Researcher: An arginine projects from a helix of our target, a bacterial DUF7793 domain-containing protein. How does the starting antibody Fv meet it?

Target: MIDHIENKFVKYWIEDDILYTVYKDGASIDLSGAIKIVKDRLFLQQGKDFLIYCDLRGVKSVNKSARNYFALEGSVLIKAVALLVNPPLTSAISGFFLKANNPAFKIQIFTEKEDAIEFLNNIKTID

Starting Fv: VH: QVQLVQSGAEVKKPGASVKVSCKAFGYTYTDYLIHWVRQAPGQGLEWVGWILFDDDETNYAQKFQGRVTMTRDTSISTAYMELSRLRSDDTAVYYCARTELFEYYFAIWGQGTMVTVSS VL: DIQMTQSPSSVSASVGDRVTIACRASESVGSYLNWYQQRPGKAPQLLIYAASNLHSGVPSRFSGSGSGTDFTLTINSLQPEDFATYYCQQYYQIPLTFGGGTKLEIK

Structure prediction before any mutation:
Amino acid sequence: MIDHIENKFVKYWIEDDILYTVYKDGASIDLSGAIKIVKDRLFLQQGKDFLIYCDLRGVKSVNKSARNYFALEGSVLIKAVALLVNPPLTSAISGFFLKANNPAFKIQIFTEKEDAIEFLNNIKTID
Amino acid sequence: QVQLVQSGAEVKKPGASVKVSCKAFGYTYTDYLIHWVRQAPGQGLEWVGWILFDDDETNYAQKFQGRVTMTRDTSISTAYMELSRLRSDDTAVYYCARTELFEYYFAIWGQGTMVTVSS
Amino acid sequence: DIQMTQSPSSVSASVGDRVTIACRASESVGSYLNWYQQRPGKAPQLLIYAASNLHSGVPSRFSGSGSGTDFTLTINSLQPEDFATYYCQQYYQIPLTFGGGTKLEIK
């Protein structure tokens, strides 16, 4: 049973019904990278939707075509996302993930890992 | 070698508008922020806002909301800041500075554009 | 908005002295603080990022310390070229804000 995947950009694993996503330091993501990132996530998910912990602190750049891909093609099988980012909290990072007309699932932004995990655990206990 | 080159000095009357340009050289990718920071004569530094160069997304300091417009023309690698309804206390050097999308320290600055507002 | 307060507003010192400049944030900014040097008539230049990391090409006589609300820039063995104004800047939240500056004058 596969419960983890690592590629050039990101490390994925599943723990306690949360899909953990940690971007590698210096990750520079173009369209082909975004496609690979989503493909590996969906492969690991095996058709099941997940609560997602997403640590973006290692990301250096995400070009426009990659951002569009994540917003449109890359948002399937997601229950909710906790994004862990470097400050500032109300930064361009929020805009890059949260297009105005993408209401499919809850996303919340954090600067502390513990707060991000607590958010996801609170959703899990209501389920 | 990444470089930011700004337009020349401007003299304006109160009530007018000014548009300052900032041209980027040395890179082909466009997912960076152009920030604008001003400095009145003999005073400190004041952040005006940023524009995401490969998109229309902007963020302005509250003080300038409603008077500032930041735009860009990707075909010539140029960002613009327009400040309207100028007052004498808008007299300052206006700098552009570049950051990466996720790193908010200013290692790369334009040379500055002096804007003088006088009657 | 997070207000940044620098002290002193100016300092006179001699070549070879150790100079310390303080920066205080109105609320915690973690380690998300930068230091800049500005010579007259020039754009600011980055000295230190993330409270304590020396930017490439900056002499080792410069150092930064602190976290939360209280930060310090230290110049050991002051040199004539260090005559400038120094600014701190937080990037914990938008709007990005700068301290009022500390002018360093060489006796």

Modeller: Every structure and binding effect here is computed, not measured. Numbering runs sequentially along each chain. That arginine, target Arg67, forms salt bridges with heavy-chain Asp54 and Asp55. Heavy-chain Phe102 lies against target Val59, Lys60, Val62 and Ile93, while the light chain covers target Pro87 and Pro88.

Researcher: What happens with heavy-chain Leu101→Tyr + Tyr104→Pro, in CDR-H3?

Modeller: This variant is predicted to bind worse. Leu101 only grazes the target, but Tyr104 rests on target Pro88 and Ser91. Proline removes that aromatic surface and constrains the backbone, though without a reliable pose neither swap can be blamed.

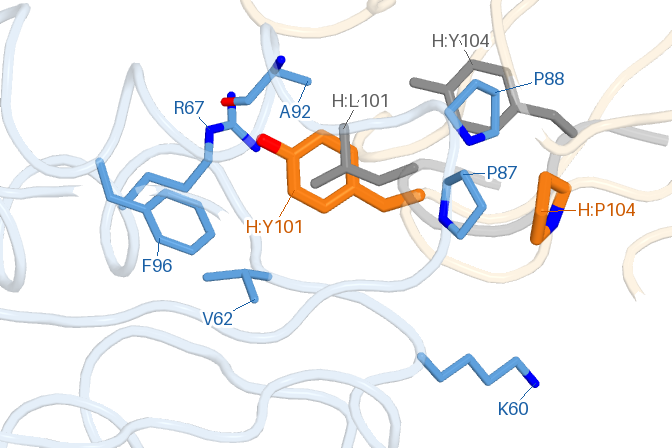
Heavy-chain Leu101→Tyr + Tyr104→Pro near target Lys60, Pro88 and Ala92, with old side chains gray, new ones orange and target residues blue. These views use one predicted model apiece and draw its polar contacts as dashes; some don't hold up in repeat predictions, and the text doesn't count them.

Researcher: And heavy-chain Tyr104→Trp alone?

Modeller: It is expected to enhance affinity and becomes the baseline. The ring keeps target Pro88 and trades Ser91 for Thr90; the broader indole probably covers this loop more fully.

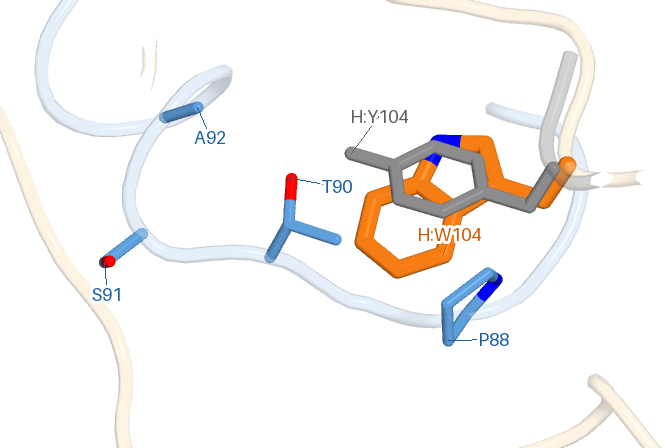
Heavy-chain Tyr104→Trp beside target Pro88, Thr90 and Ser91.

Researcher: What about heavy-chain Asp31→Ser + Glu103→Gln?

Modeller: The pair is predicted to improve binding, and both carry forward. In CDR-H1, Ser31 gives up a hydrogen bond to the target's Val62 backbone but still touches Asn63. Gln103 meets target Lys60, whereas glutamate has no steady partner. Either swap could be responsible.

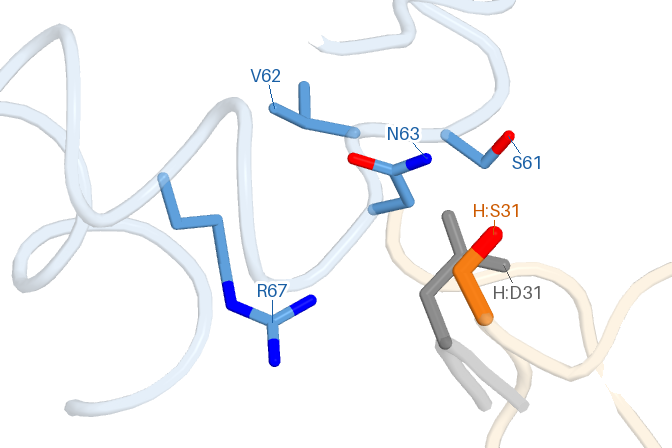
Heavy-chain Asp31→Ser beside target Val62 and Asn63.

Researcher: Heavy-chain Gln103→Glu + light-chain Tyr91→Phe?

Modeller: That is expected to reduce affinity, so the baseline stays. In CDR-L3, Phe91 sits closer against target Pro88, but Glu103 hardly reaches target Lys60 despite their opposite charges. Heavy-chain Glu57 also loses its hydrogen bond to target Ser91.

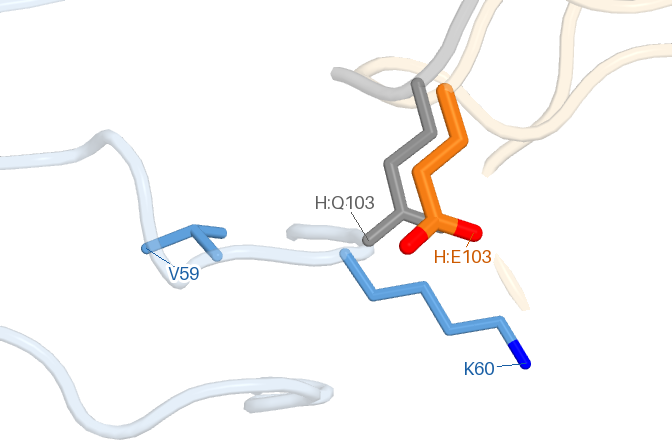
Heavy-chain Gln103→Glu near target Val59 and Lys60.

Researcher: How does heavy-chain Asp54→His + Leu101→Ile + Phe102→Tyr fare?

Modeller: It is predicted to bind far worse, with no dependable pose. It removes the CDR-H2 carboxylate paired with target Arg67, reshapes the side chain on target Ala92, and adds a hydroxyl at a largely nonpolar patch. Any of these might matter.

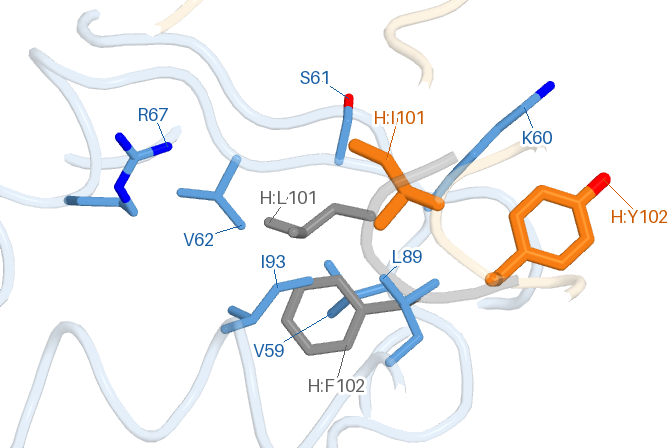
Heavy-chain Leu101→Ile + Phe102→Tyr near target Val59, Lys60 and Ile93.

Researcher: And heavy-chain Asp54→Tyr + light-chain Tyr91→Met?

Modeller: These swaps are predicted to impair binding severely, and the new contacts are uncertain. Tyr91 only brushes the target, whereas Asp54 bonds to target Arg67 and the Lys64 backbone, making the lost aspartate the likelier cause.

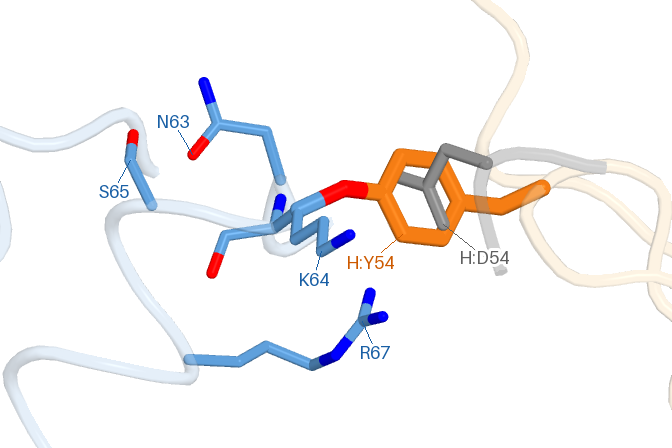
Heavy-chain Asp54→Tyr beside target Lys64 and Arg67.

Researcher: What of heavy-chain Trp50→Asn + light-chain Tyr91→Met?

Modeller: Reduced affinity is expected. Trp50, in CDR-H2, covers target Thr90 and Ala92, while the smaller asparagine holds no lasting contact. Met91 stays as peripheral as tyrosine, which points toward the missing indole.

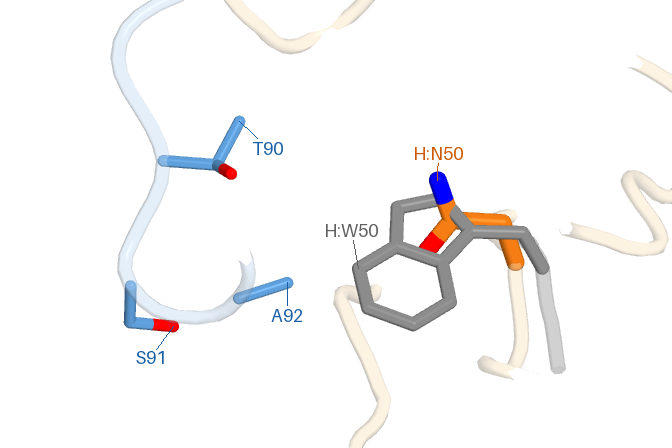
Heavy-chain Trp50→Asn near target Thr90 and Ala92.

Researcher: Heavy-chain Leu101→Gln + Phe102→Leu?

Modeller: This variant is predicted to bind better and becomes the baseline. Position 101 leaves target Ala92 to lie on Ser61 and hydrogen-bond to the Lys60 and Val62 backbones. Leu102 touches less than phenylalanine but retains target Val59, Ile93 and its own backbone bond to Lys60. The added hydrogen bonds plausibly outweigh the lost packing.

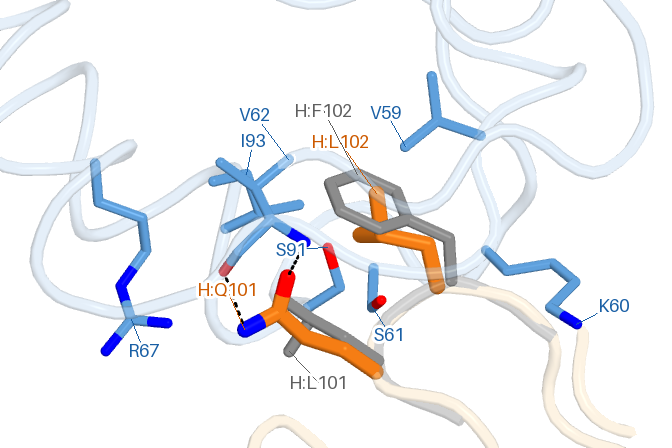
Heavy-chain Leu101→Gln + Phe102→Leu beside target Lys60, Ser61, Val62 and Ile93.

Researcher: What about heavy-chain Asp55→Tyr + Trp104→Lys + light-chain Tyr92→His?

Modeller: They are expected to reduce affinity sharply, and no trustworthy pose emerges. In the baseline, Asp55 pairs with target Lys64 and Arg67, while Trp104 and Tyr92 cover target Pro88 and Pro87. Disturbing both regions may be too costly.

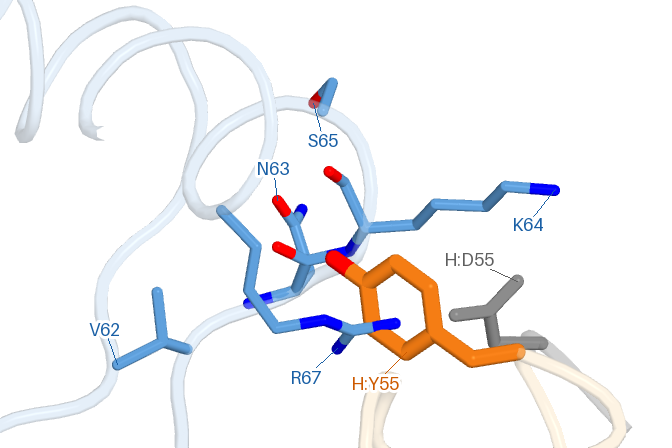
Heavy-chain Asp55→Tyr, laid onto the earlier design's pose, near target Lys64 and Arg67.

Researcher: And light-chain Tyr91→His + Gln93→Lys?

Modeller: Predicted binding is essentially unchanged, so neither is kept. His91 gains a hydrogen bond to the target's Pro87 backbone without evident benefit, and position 93 skims target Pro88 either way.

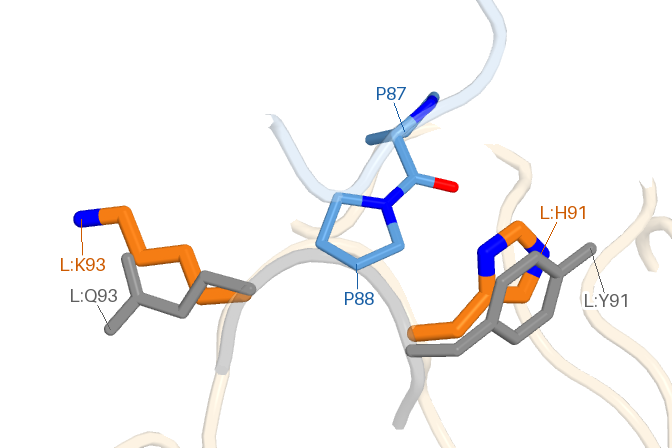
Light-chain Tyr91→His + Gln93→Lys near target Pro87 and Pro88.

Researcher: Heavy-chain Tyr32→Phe + light-chain Gln93→Lys?

Modeller: Affinity is expected to stay about level, and the baseline stands. Neither ring at position 32 in CDR-H1 steadily engages the target, and Lys93 remains at the fringe.

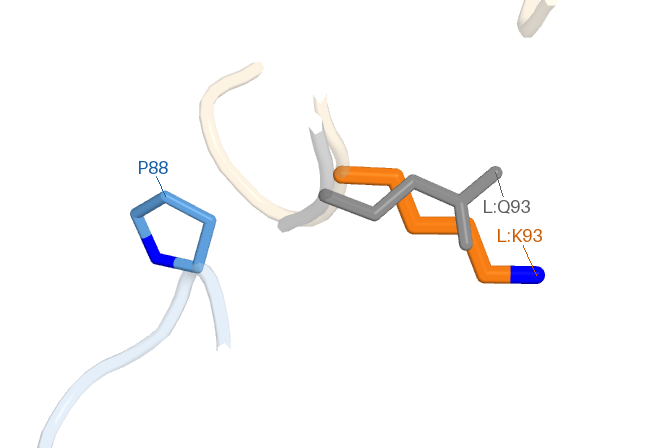
Light-chain Gln93→Lys near target Pro88.

Researcher: How about heavy-chain Asp55→Met + Leu102→Gln?

Modeller: The combination is predicted to impair binding. Methionine touches target Lys64 and Arg67 but cannot form aspartate's salt bridges. Gln102 keeps target Ile93 and loses Val59; its new hydrogen bonds to target Leu56 and Asn86 apparently fail to compensate.

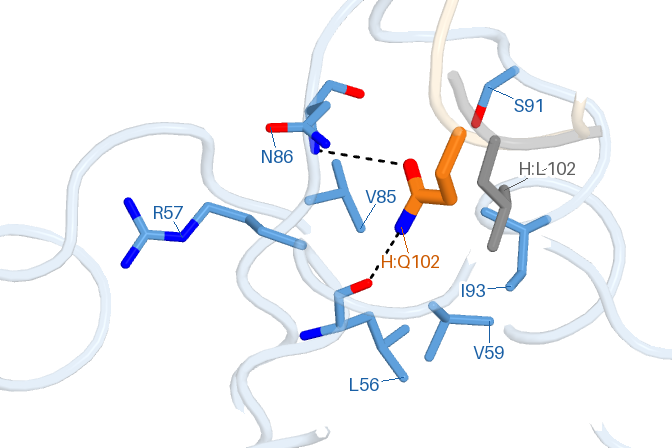
Heavy-chain Leu102→Gln among target Leu56, Val59, Asn86 and Ile93.

Researcher: And heavy-chain Ser31→His + Gln103→Asp?

Modeller: This variant is predicted to bind much worse. His31 preserves serine's contacts with target Ser61 and Asn63, but Asp103 scarcely meets target Lys60, and heavy-chain Gln101 and Leu102 both lose their backbone bonds to it. The aspartate may be unsettling the loop.

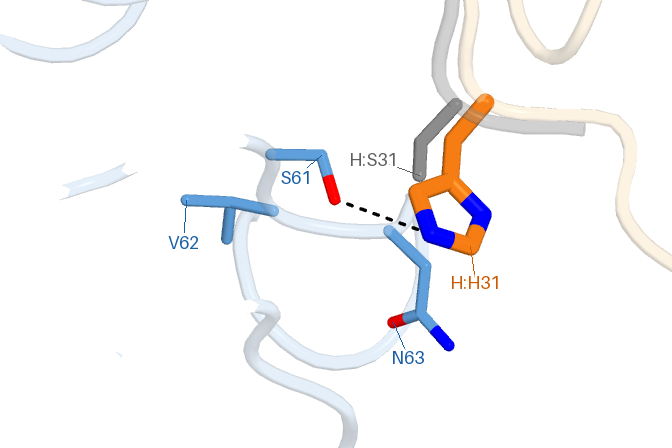
Heavy-chain Ser31→His beside target Ser61 and Asn63.

Researcher: Heavy-chain Gln101→Met + Leu102→Phe?

Modeller: Comparable binding is predicted, leaving the baseline in place. Both backbone bonds to target Lys60 survive, and extra packing along target Lys60 to Val62 may offset the lost hydrogen bond to Val62.

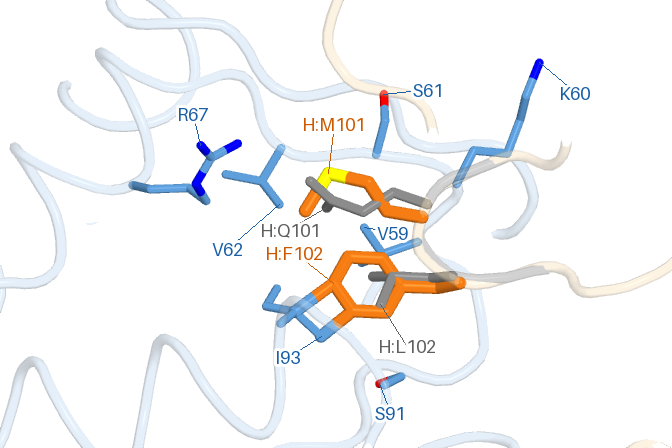
Heavy-chain Gln101→Met + Leu102→Phe near target Lys60, Val62 and Ile93.

Researcher: What about heavy-chain Thr99→Ser + Gln103→Val + light-chain Tyr91→His?

Modeller: Together they are expected to enhance affinity, and all are kept. Val103 lies against target Lys60 as glutamine does, position 99 in CDR-H3 still has no steady contact, and His91 bonds to the target's Pro87 backbone. Heavy-chain Ser31 gains a hydrogen bond to target Arg67 and heavy-chain Trp104 regains target Thr90, although heavy-chain Arg72 nears the like-charged target Lys64. A subtle repositioning may explain the gain, but no single swap can be credited.

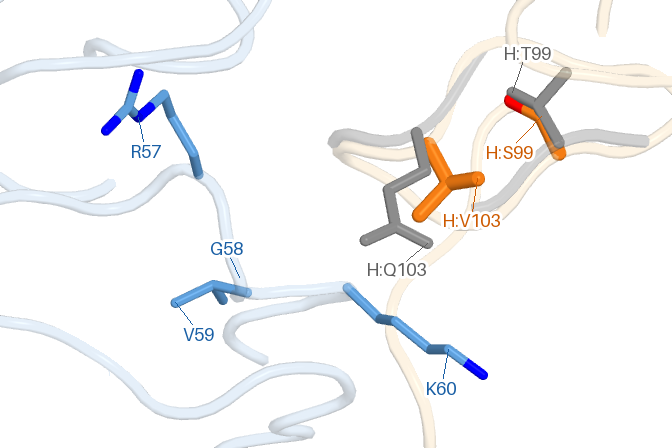
Heavy-chain Thr99→Ser + Gln103→Val near target Val59 and Lys60.

Researcher: Which design is best overall?

Modeller: That last variant, predicted to bind far better than the start, with a confidently modelled interface: VH: QVQLVQSGAEVKKPGASVKVSCKAFGYTYTSYLIHWVRQAPGQGLEWVGWILFDDDETNYAQKFQGRVTMTRDTSISTAYMELSRLRSDDTAVYYCARSEQLVWYFAIWGQGTMVTVSS VL: DIQMTQSPSSVSASVGDRVTIACRASESVGSYLNWYQQRPGKAPQLLIYAASNLHSGVPSRFSGSGSGTDFTLTINSLQPEDFATYYCQQHYQIPLTFGGGTKLEIK

It carries heavy-chain Ser31, Ser99, Gln101, Leu102, Val103 and Trp104, plus light-chain His91.

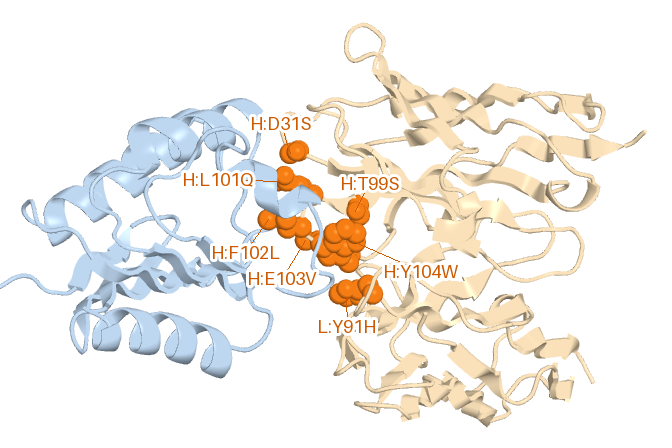
The final complex, with the target pale blue, the binder pale orange and side chains changed from the start as orange spheres.

Researcher: So what does this target want from a binder?

Modeller: The predictions favor aspartates at heavy-chain 54 and 55 facing target Lys64 and Arg67, and backbone pairing between heavy-chain 101 and 102 and target Lys60. Glutamine with leucine, or methionine with phenylalanine, suits that pair. They also favor tryptophans at heavy-chain 50 and 104, over target Ala92 and Pro88, with light-chain rings around target Pro87.

They disfavor acids at heavy-chain 103, despite the nearby lysine, preferring neutral glutamine or valine. Removing the CDR-H2 aspartates, shrinking either tryptophan or making heavy-chain 102 polar also looks unwise. Only heavy-chain Trp104 is supported by a lone swap; the other preferences are inferred from combinations.